Q: The target is a response regulator transcription factor from a Nitrososphaerota archaeon: MALDKPRVMIVLEDNDAITNLAGLLWLKSYEVYKASTAEECLSKISELGNRKIHVVIVSQQIALDGRAMLIVNLKRTNGETKILVVADEDTDKTKILDYGADEFTLKPISPENVADKLFMLLTREVVSDNR

The starting nanobody, numbered sequentially, is: QVQLQESGGGLVQTGGSLRLSCKASGRISDNARMAWSRQAPGKQREFVASILWSSGSAYYSGSVKGRFTVSRDNAKETVYLQMNDLKPEDSAVYYCAALVALDSDVKVDFEVYWGRGTQVTVSS

Modelled complex:
């Protein structure tokens, strides 16, 4: 029996950026969902019911808005969902990880780097709390 | 509606090179992603390389990076895959694809046009 495709949600402000990243992930056998705000992301995850999203890929601005409400809500209600933040190049990555994100990648978005991070998040146990 | 035709496959020895071509029957949309995938017997189809039609930005799987180069010629509506330093594990049917995003409100999906494939066999 073949395993179901991993399900990822791309949460970025720019729909063209979403479509470009999604195309590569689709070619790599991901099932891809989209949202452009934290509220839309949470709403769509709720509507999916028992079809869990395995990884949320989210821009730093959306991830950290409202005292990181998206990260906090995802970890509280969908605790096994991994969170990959697309971070600004000059950001303090420890702050992102401290809110509960599982990993980050730096802008500008590299679809290859995102795919590598997704593979890591889906195939390994969470590294200890220094990450 | 685009039809894709691959050519350039064949038999080559380990360490050799081949160049695959994929010609479209019509105009490729400026926002399309063109891709190469491959399928070996008993395995699932896997991503090899892709190129954004408009910009020429290329992306590669880890297994082929540094050995394969994807390129396109917009005037000829053609995509190429230059394969160097070929290994027996590169043996597969290679498929060209064109991906055009569908307008969807939840799931991101694509209309996909596949070619018929071309066999590449790398001998020891």
């Amino acid at each position: 029996m073949a395993l179901d495709k991993p399900r990822v949600m791309i949460v970025l402000e720019d729909n063209d950026a979403i479509t470009n990243l999604a195309g590569l992930l689709w070619l790599k056998s991901y099932e891809v969902y989209k949202a452009s705000t934290a509220e839309e992301c949470l709403s769509k995850i709720s509507e999916l019911g028992n079809r869990k999203i395995h990884v949320v890929i989210v821009s730093q601005q959306i991830a950290l808005d409202g005292r990181a409400m998206l990260i906090v809500n995802l970890k509280r209600t969908n605790g096994e969902t991994k969170i990959l933040v697309v971070a600004d190049e000059d950001t303090d990555k420890t702050k992102i990880l401290d809110y509960g994100a599982d990993e980050f990648t730096l802008k500008p978005i590299s679809p290859e780097n995102v795919a590598d991070k997704l593979f890591m998040l889906l195939t390994r146990e969470v590294v200890s709390d220094n990450r | 509606q685009v039809q894709l035709q691959e050519s350039g496959g064949g038999l080559v020895q380990t360490g050799g090179s081949l160049r695959l071509s994929c010609k479209a029957s019509g105009r490729i949309s400026d926002n399309a992603r063109m891709a190469w995938s491959r399928q070996a017997p008993g395995k699932q189809r896997e991503f090899v390389a892709s190129i954004l039609w408009s910009s020429g930005s290329a992306y590669y799987s880890g297994s082929v990076k540094g050995r394969f180069t994807v390129s396109r010629d917009n005037a000829k509506e053609t995509v190429y895959l230059q394969m160097n330093d070929l290994k027996p594990e590169d043996s597969a049917v290679y498929y060209c694809a064109a991906l055009v995003a569908l307008d969807s409100d939840v799931k991101v999906d694509f209309e996909v046009y596949w070619g018929r494939g071309t066999q590449v066999t790398v001998s020891s």

A: Every structure and binding outcome here is a computed prediction, not a measurement.

Q: Is binding better after F110S+V112A?

A: No, it is predicted to be far worse. In CDR3, F110 covers the target's A22, G23 and W26, and V112 also touches W26. The mutant has no reliable pose, probably because the smaller side chains leave that helix face uncovered.

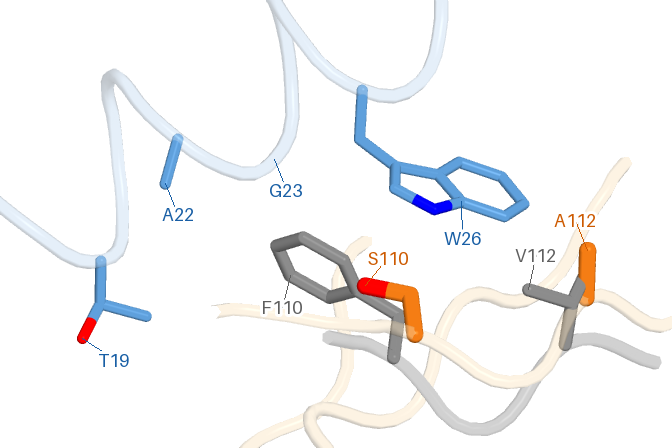
F110S+V112A near target A22, G23 and W26, with old side chains gray, new ones orange and target residues blue. These views use one predicted model apiece and draw its polar contacts as dashes; the text goes by what most predictions agree on, which may be fewer bonds.

Q: Is R33G+L99N likely to gain or lose affinity?

A: Likely to lose a great deal. CDR1's R33 hydrogen-bonds to target N20, while CDR3's L99 lies against target W26 and L27. Glycine removes one side chain, asparagine makes the other polar, and no dependable pose emerges.

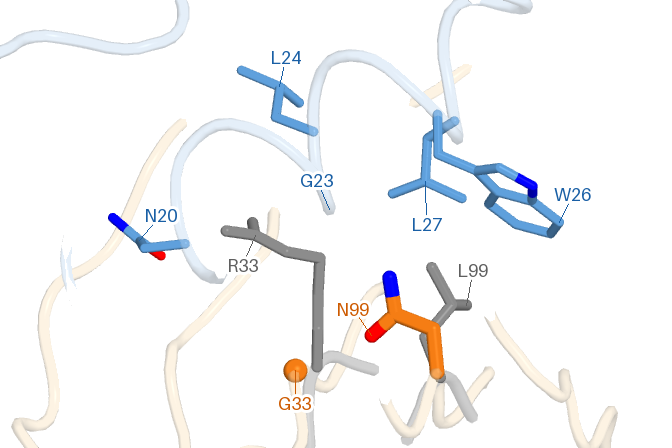
R33G+L99N near target N20, W26 and L27.

Q: Should Y59L+V106Y+V112D count as a gain-of-binding mutant?

A: Yes, it gains predicted binding and becomes the template. In CDR2, L59 adds target L24 and E112 to the existing P111 contact. In CDR3, Y106 keeps valine's contact with target Y33 and backbone bond to K34, and also reaches K44 and L48. D112 still touches target W26. Broader packing plausibly helps, though no replacement is isolated.

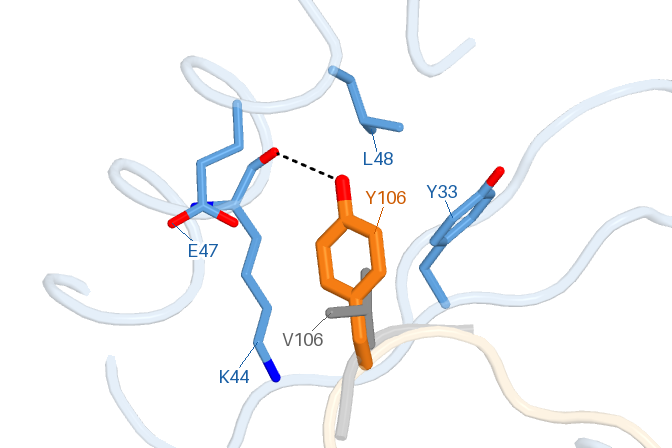
V106Y near target Y33, K44 and L48.

Q: Would dropping A101L+Y106L+K107R mean missing a better binder?

A: No, predicted binding declines. A101 only grazes target T19, and L101 finds no lasting partner. L106 keeps its packing but loses the backbone bond to target K34, while R107 touches target E31 and Y33 as lysine does. The binder's R33 also loses its bond to target N20's backbone, so the cost may be spread out.

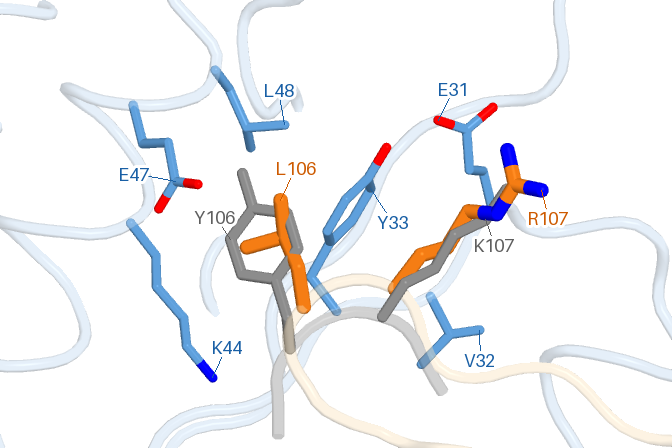
Y106L+K107R near target E31, Y33, K44 and L48.

Q: Does L59M+Y106Q improve binding?

A: No, the prediction is much worse. M59 trades target L24 and E112 for N20 and I109. Q106 hydrogen-bonds to target E47 but gives up K44 and the K34 backbone bond. An exposed polar bond may be poor compensation for a ring's packing.

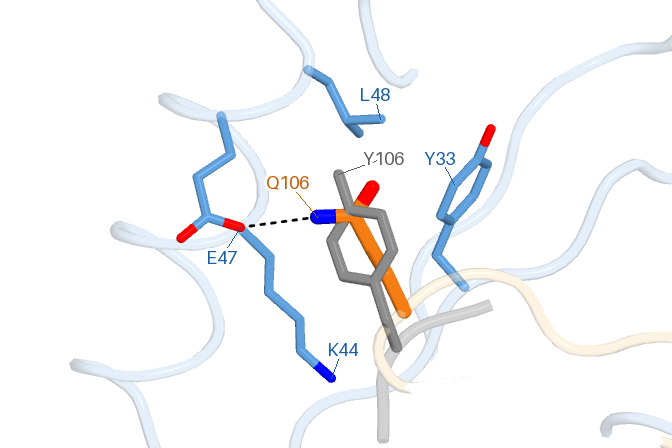
Y106Q near target Y33, K44, E47 and L48.

Q: Which way is affinity expected to move with L59Y+S104D?

A: It is expected to fall. Restoring tyrosine at 59 leaves only the contact with target P111, while D104 keeps serine's backbone bond to target K34. Losing target L24 and E112 is the visible explanation, although the added charge could also matter.

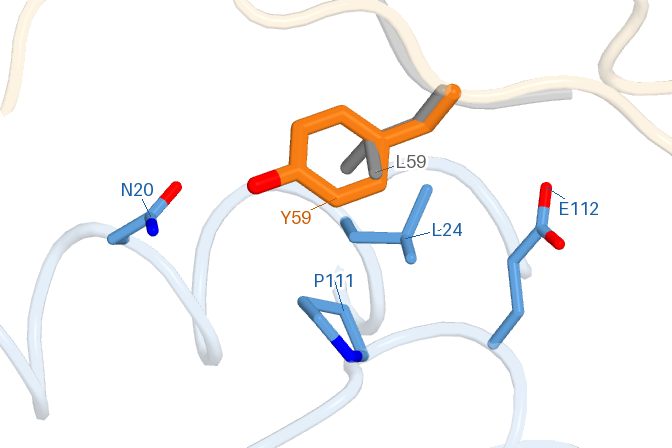
L59Y near target L24, P111 and E112.

Q: Is L52Y+Y106H a gain-of-binding mutant?

A: No, it loses predicted binding. CDR2's L52 brushes target N20, and Y52 makes no stable contact. H106 retains target K44 and the K34 backbone bond but misses Y33 and L48, suggesting that this smaller, more polar ring fills the site less well.

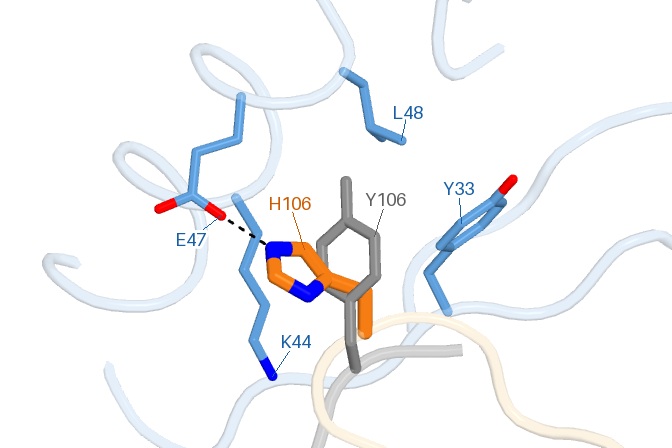
Y106H near target Y33, K44 and L48.

Q: If I set aside L59Y+V108N, do I miss a better binder?

A: No, predicted binding drops sharply, with no credible pose. CDR3's V108 nestles against target A22, V32 and K34 and pairs its backbone with V32. Asparagine probably suits this greasy, strand-like setting poorly, though L59's contacts go too.

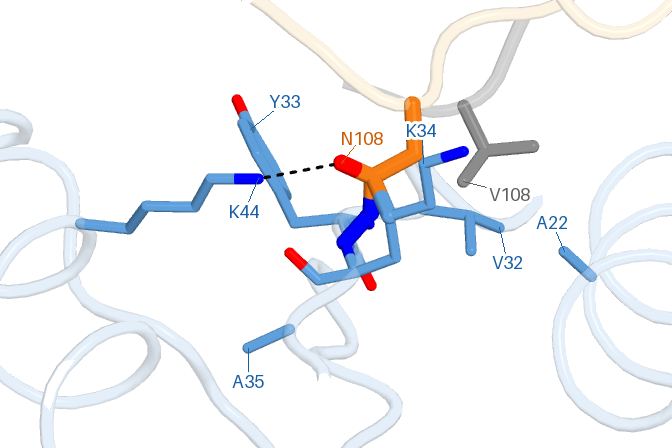
V108N near target A22, V32 and K34.

Q: Does R33Q+A58T bind better?

A: Yes, it is predicted to, and it is the new template. Q33 keeps just the bond to target N20's backbone, and CDR2's T58 skims N20, where alanine has no steady contact. Elsewhere, the binder's L52 gains target D16 and T19, while framework F47 exchanges target L27 and K28 for P111. This reseating may help, but similar shifts accompany L59M+Y106Q, so it cannot be the whole explanation.

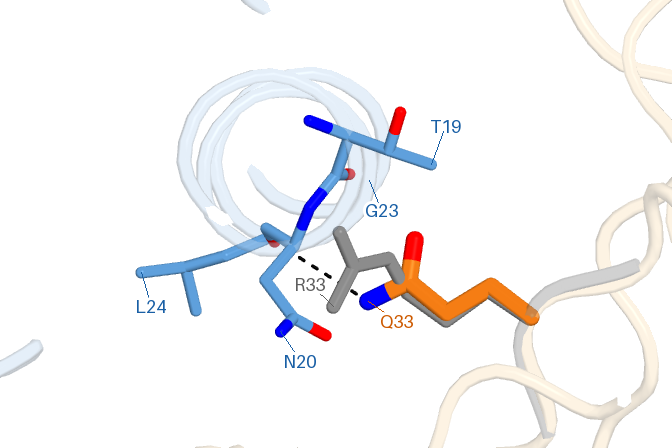
R33Q near target N20 and G23, with the old binder laid onto the new pose.

Q: Is L99I+Y106L likely to gain or lose affinity?

A: Likely neither; predicted affinity roughly holds, and the template stays. I99 keeps target L27 but loses G23. L106 matches tyrosine's contacts with target Y33, K44, E47 and L48, suggesting that hydrophobic bulk can serve here without a ring.

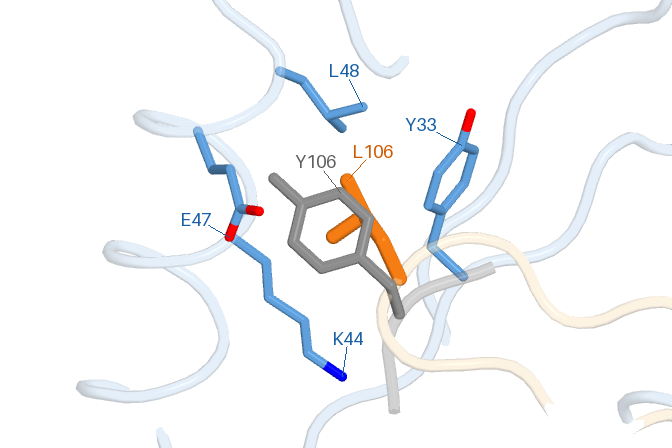
Y106L near target Y33, K44, E47 and L48.

Q: Should L52F+S55W+D112E be considered a gain in binding?

A: No, it is a heavy predicted loss, without a trustworthy pose. In the template, L52 fits against target D16, T19 and N20, S55 hydrogen-bonds to D16, and D112 touches W26. Two large rings may crowd CDR2 while removing serine's bond; glutamate's share is unclear.

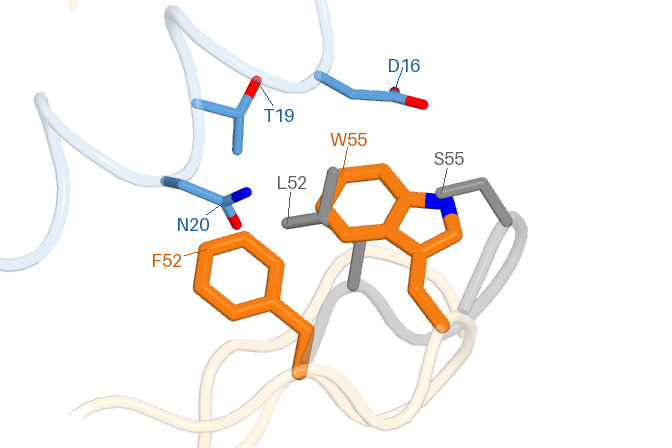
L52F+S55W near target D16, T19 and N20.

Q: Would skipping Q33H+S104W+D109W pass over a better binder?

A: No, modelled binding declines steeply. H33 keeps the bond to target N20 and adds packing, but W104 finds no steady partner, and W109 loses aspartate's hydrogen bond to target W26. The binder's D105 also loses its backbone bond to target K44. The tryptophans seem the likelier cause.

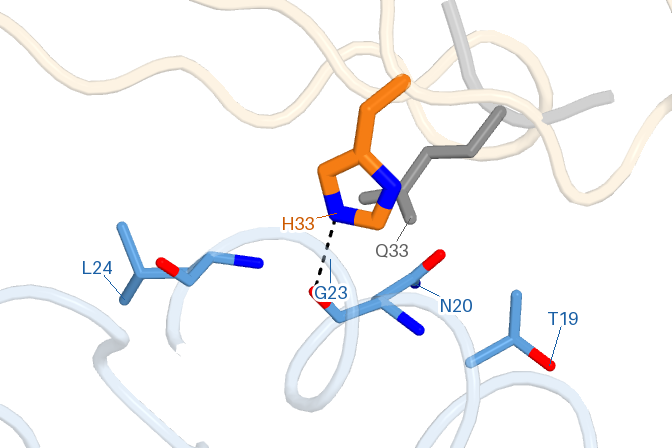
Q33H near target N20 and G23.

Q: Is binding better with L52F+Y106V+D112N?

A: No, it is computed to be worse. F52 keeps target N20 but loses D16 and T19. V106 regains the backbone bond to target K34 yet packs only against Y33, while N112 stays on W26. The binder's Q33 and S55 lose their hydrogen bonds too, so both ends of the interface appear to loosen.

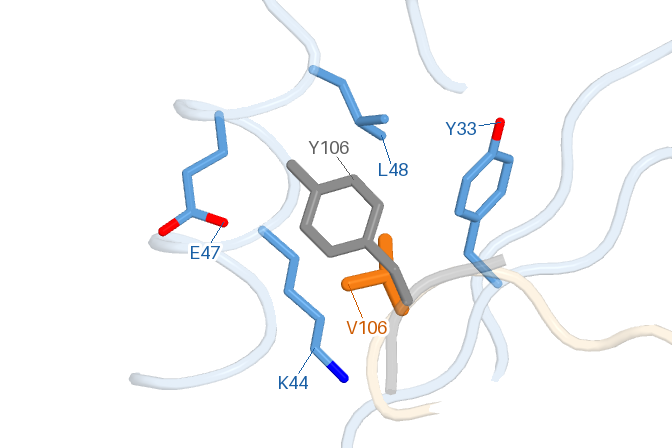
Y106V near target Y33, K44, E47 and L48.

Q: How is affinity likely to change with L99P+Y106E+D112H?

A: It is likely to fall a long way, and the pose becomes unreliable. The replaced residues touch target L27, Y33 and W26, respectively. Proline could distort CDR3, and glutamate could repel target E47, but neither can be singled out from H112.

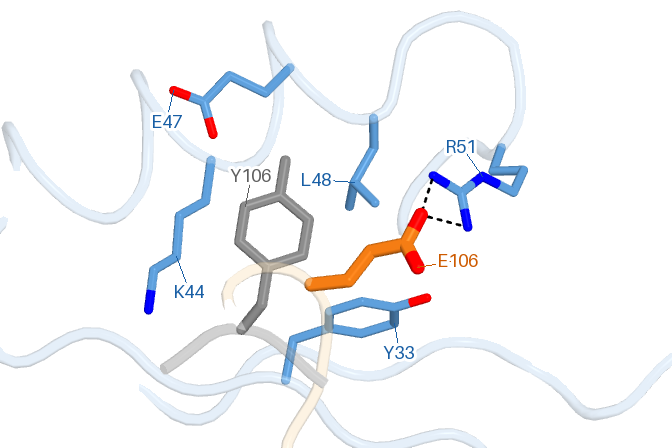
Y106E near target Y33, E47 and R51.

Q: Does S55G+L59K+V108T qualify as gain-of-binding?

A: No, the predicted loss is large. The pose shifts, and all three positions lose steady contact: 55 with target D16, 59 with N20 and P111, and 108 with A22 and the V32 strand. Removing a hydrogen bond while making two nonpolar anchors polar probably unseats the binder.

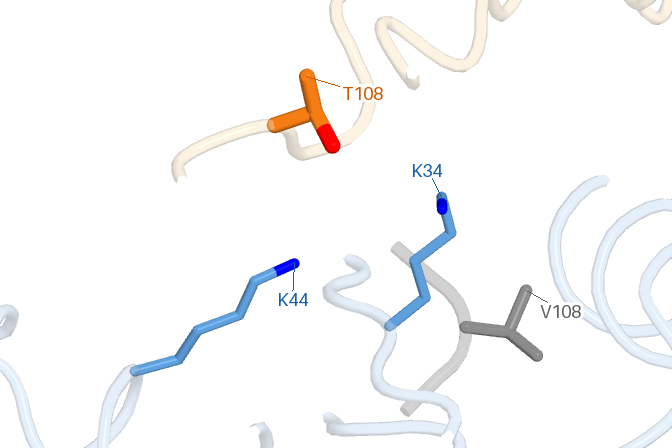
V108T near target K34 and K44, with the old binder laid onto the new pose.

Q: Would leaving out L59F+F110Y mean missing a better binder?

A: Yes, it is predicted to bind better and becomes the template. F59 adds target L24 and I109 to N20 and P111. Y110 gives up target A22 but still covers G23 and W26, and now hydrogen-bonds to G23's backbone. Either the wider nonpolar contact or the new bond could be responsible.

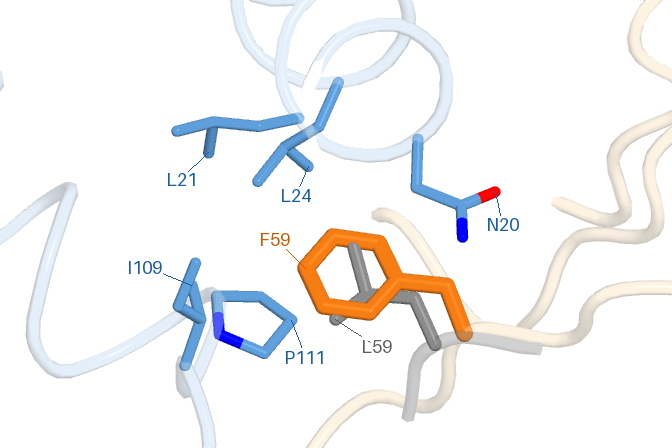
L59F near target N20, L24, I109 and P111.

Q: Does L99F+Y106F+D112G make binding better?

A: No, it is predicted to be far worse. F99 keeps target W26 and L27 but loses G23. F106 picks up target E47 while losing K44 and the K34 backbone bond. G112 leaves target W26, and its flexibility may also unsettle CDR3.

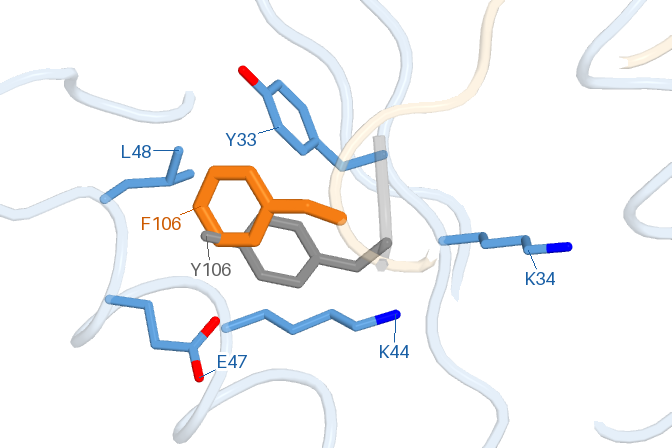
Y106F near target Y33, K34, K44 and E47.

Q: Which design comes out best?

A: The one carrying R33Q+A58T+Y59F+V106Y+F110Y+V112D. It has a confidently modelled interface and is predicted to bind far better than the start: QVQLQESGGGLVQTGGSLRLSCKASGRISDNAQMAWSRQAPGKQREFVASILWSSGSTFYSGSVKGRFTVSRDNAKETVYLQMNDLKPEDSAVYYCAALVALDSDYKVDYEDYWGRGTQVTVSS

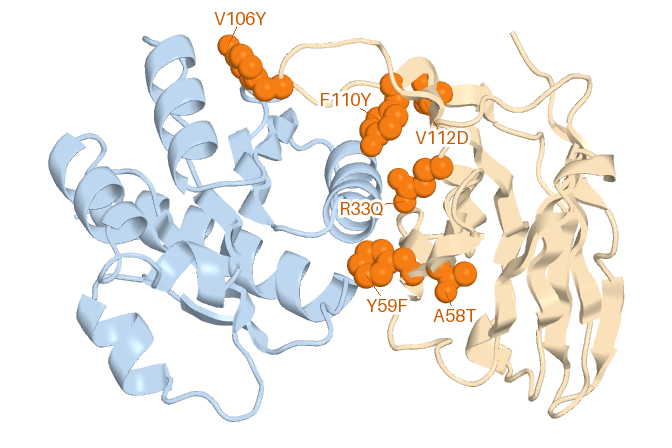
The final complex, with the target pale blue, the binder pale orange and side chains that differ from the start as orange spheres.

Q: What does this target want from a binder?

A: The predictions favor a CDR3 that grips both a strand and a helix. Along the target's V32–K34 strand, that means backbone pairing, nonpolar valine at binder position 108, and tyrosine or possibly leucine at 106, reaching target Y33, K44 and L48. Over target G23, W26 and L27, it means leucine or isoleucine at 99, an aromatic at 110, and D109's hydrogen bond.

In CDR2, they favor phenylalanine at 59 against target L24, I109 and P111, with L52 and small, polar S55 beside target D16. CDR1's Q33 bonds to target N20.

They disfavor strongly polar or charged side chains at 59, 99, 106 and 108, shrinking 110, and large rings at 52, 55, 104 and 109. Since replacements always come in groups, each single-position preference remains an inference.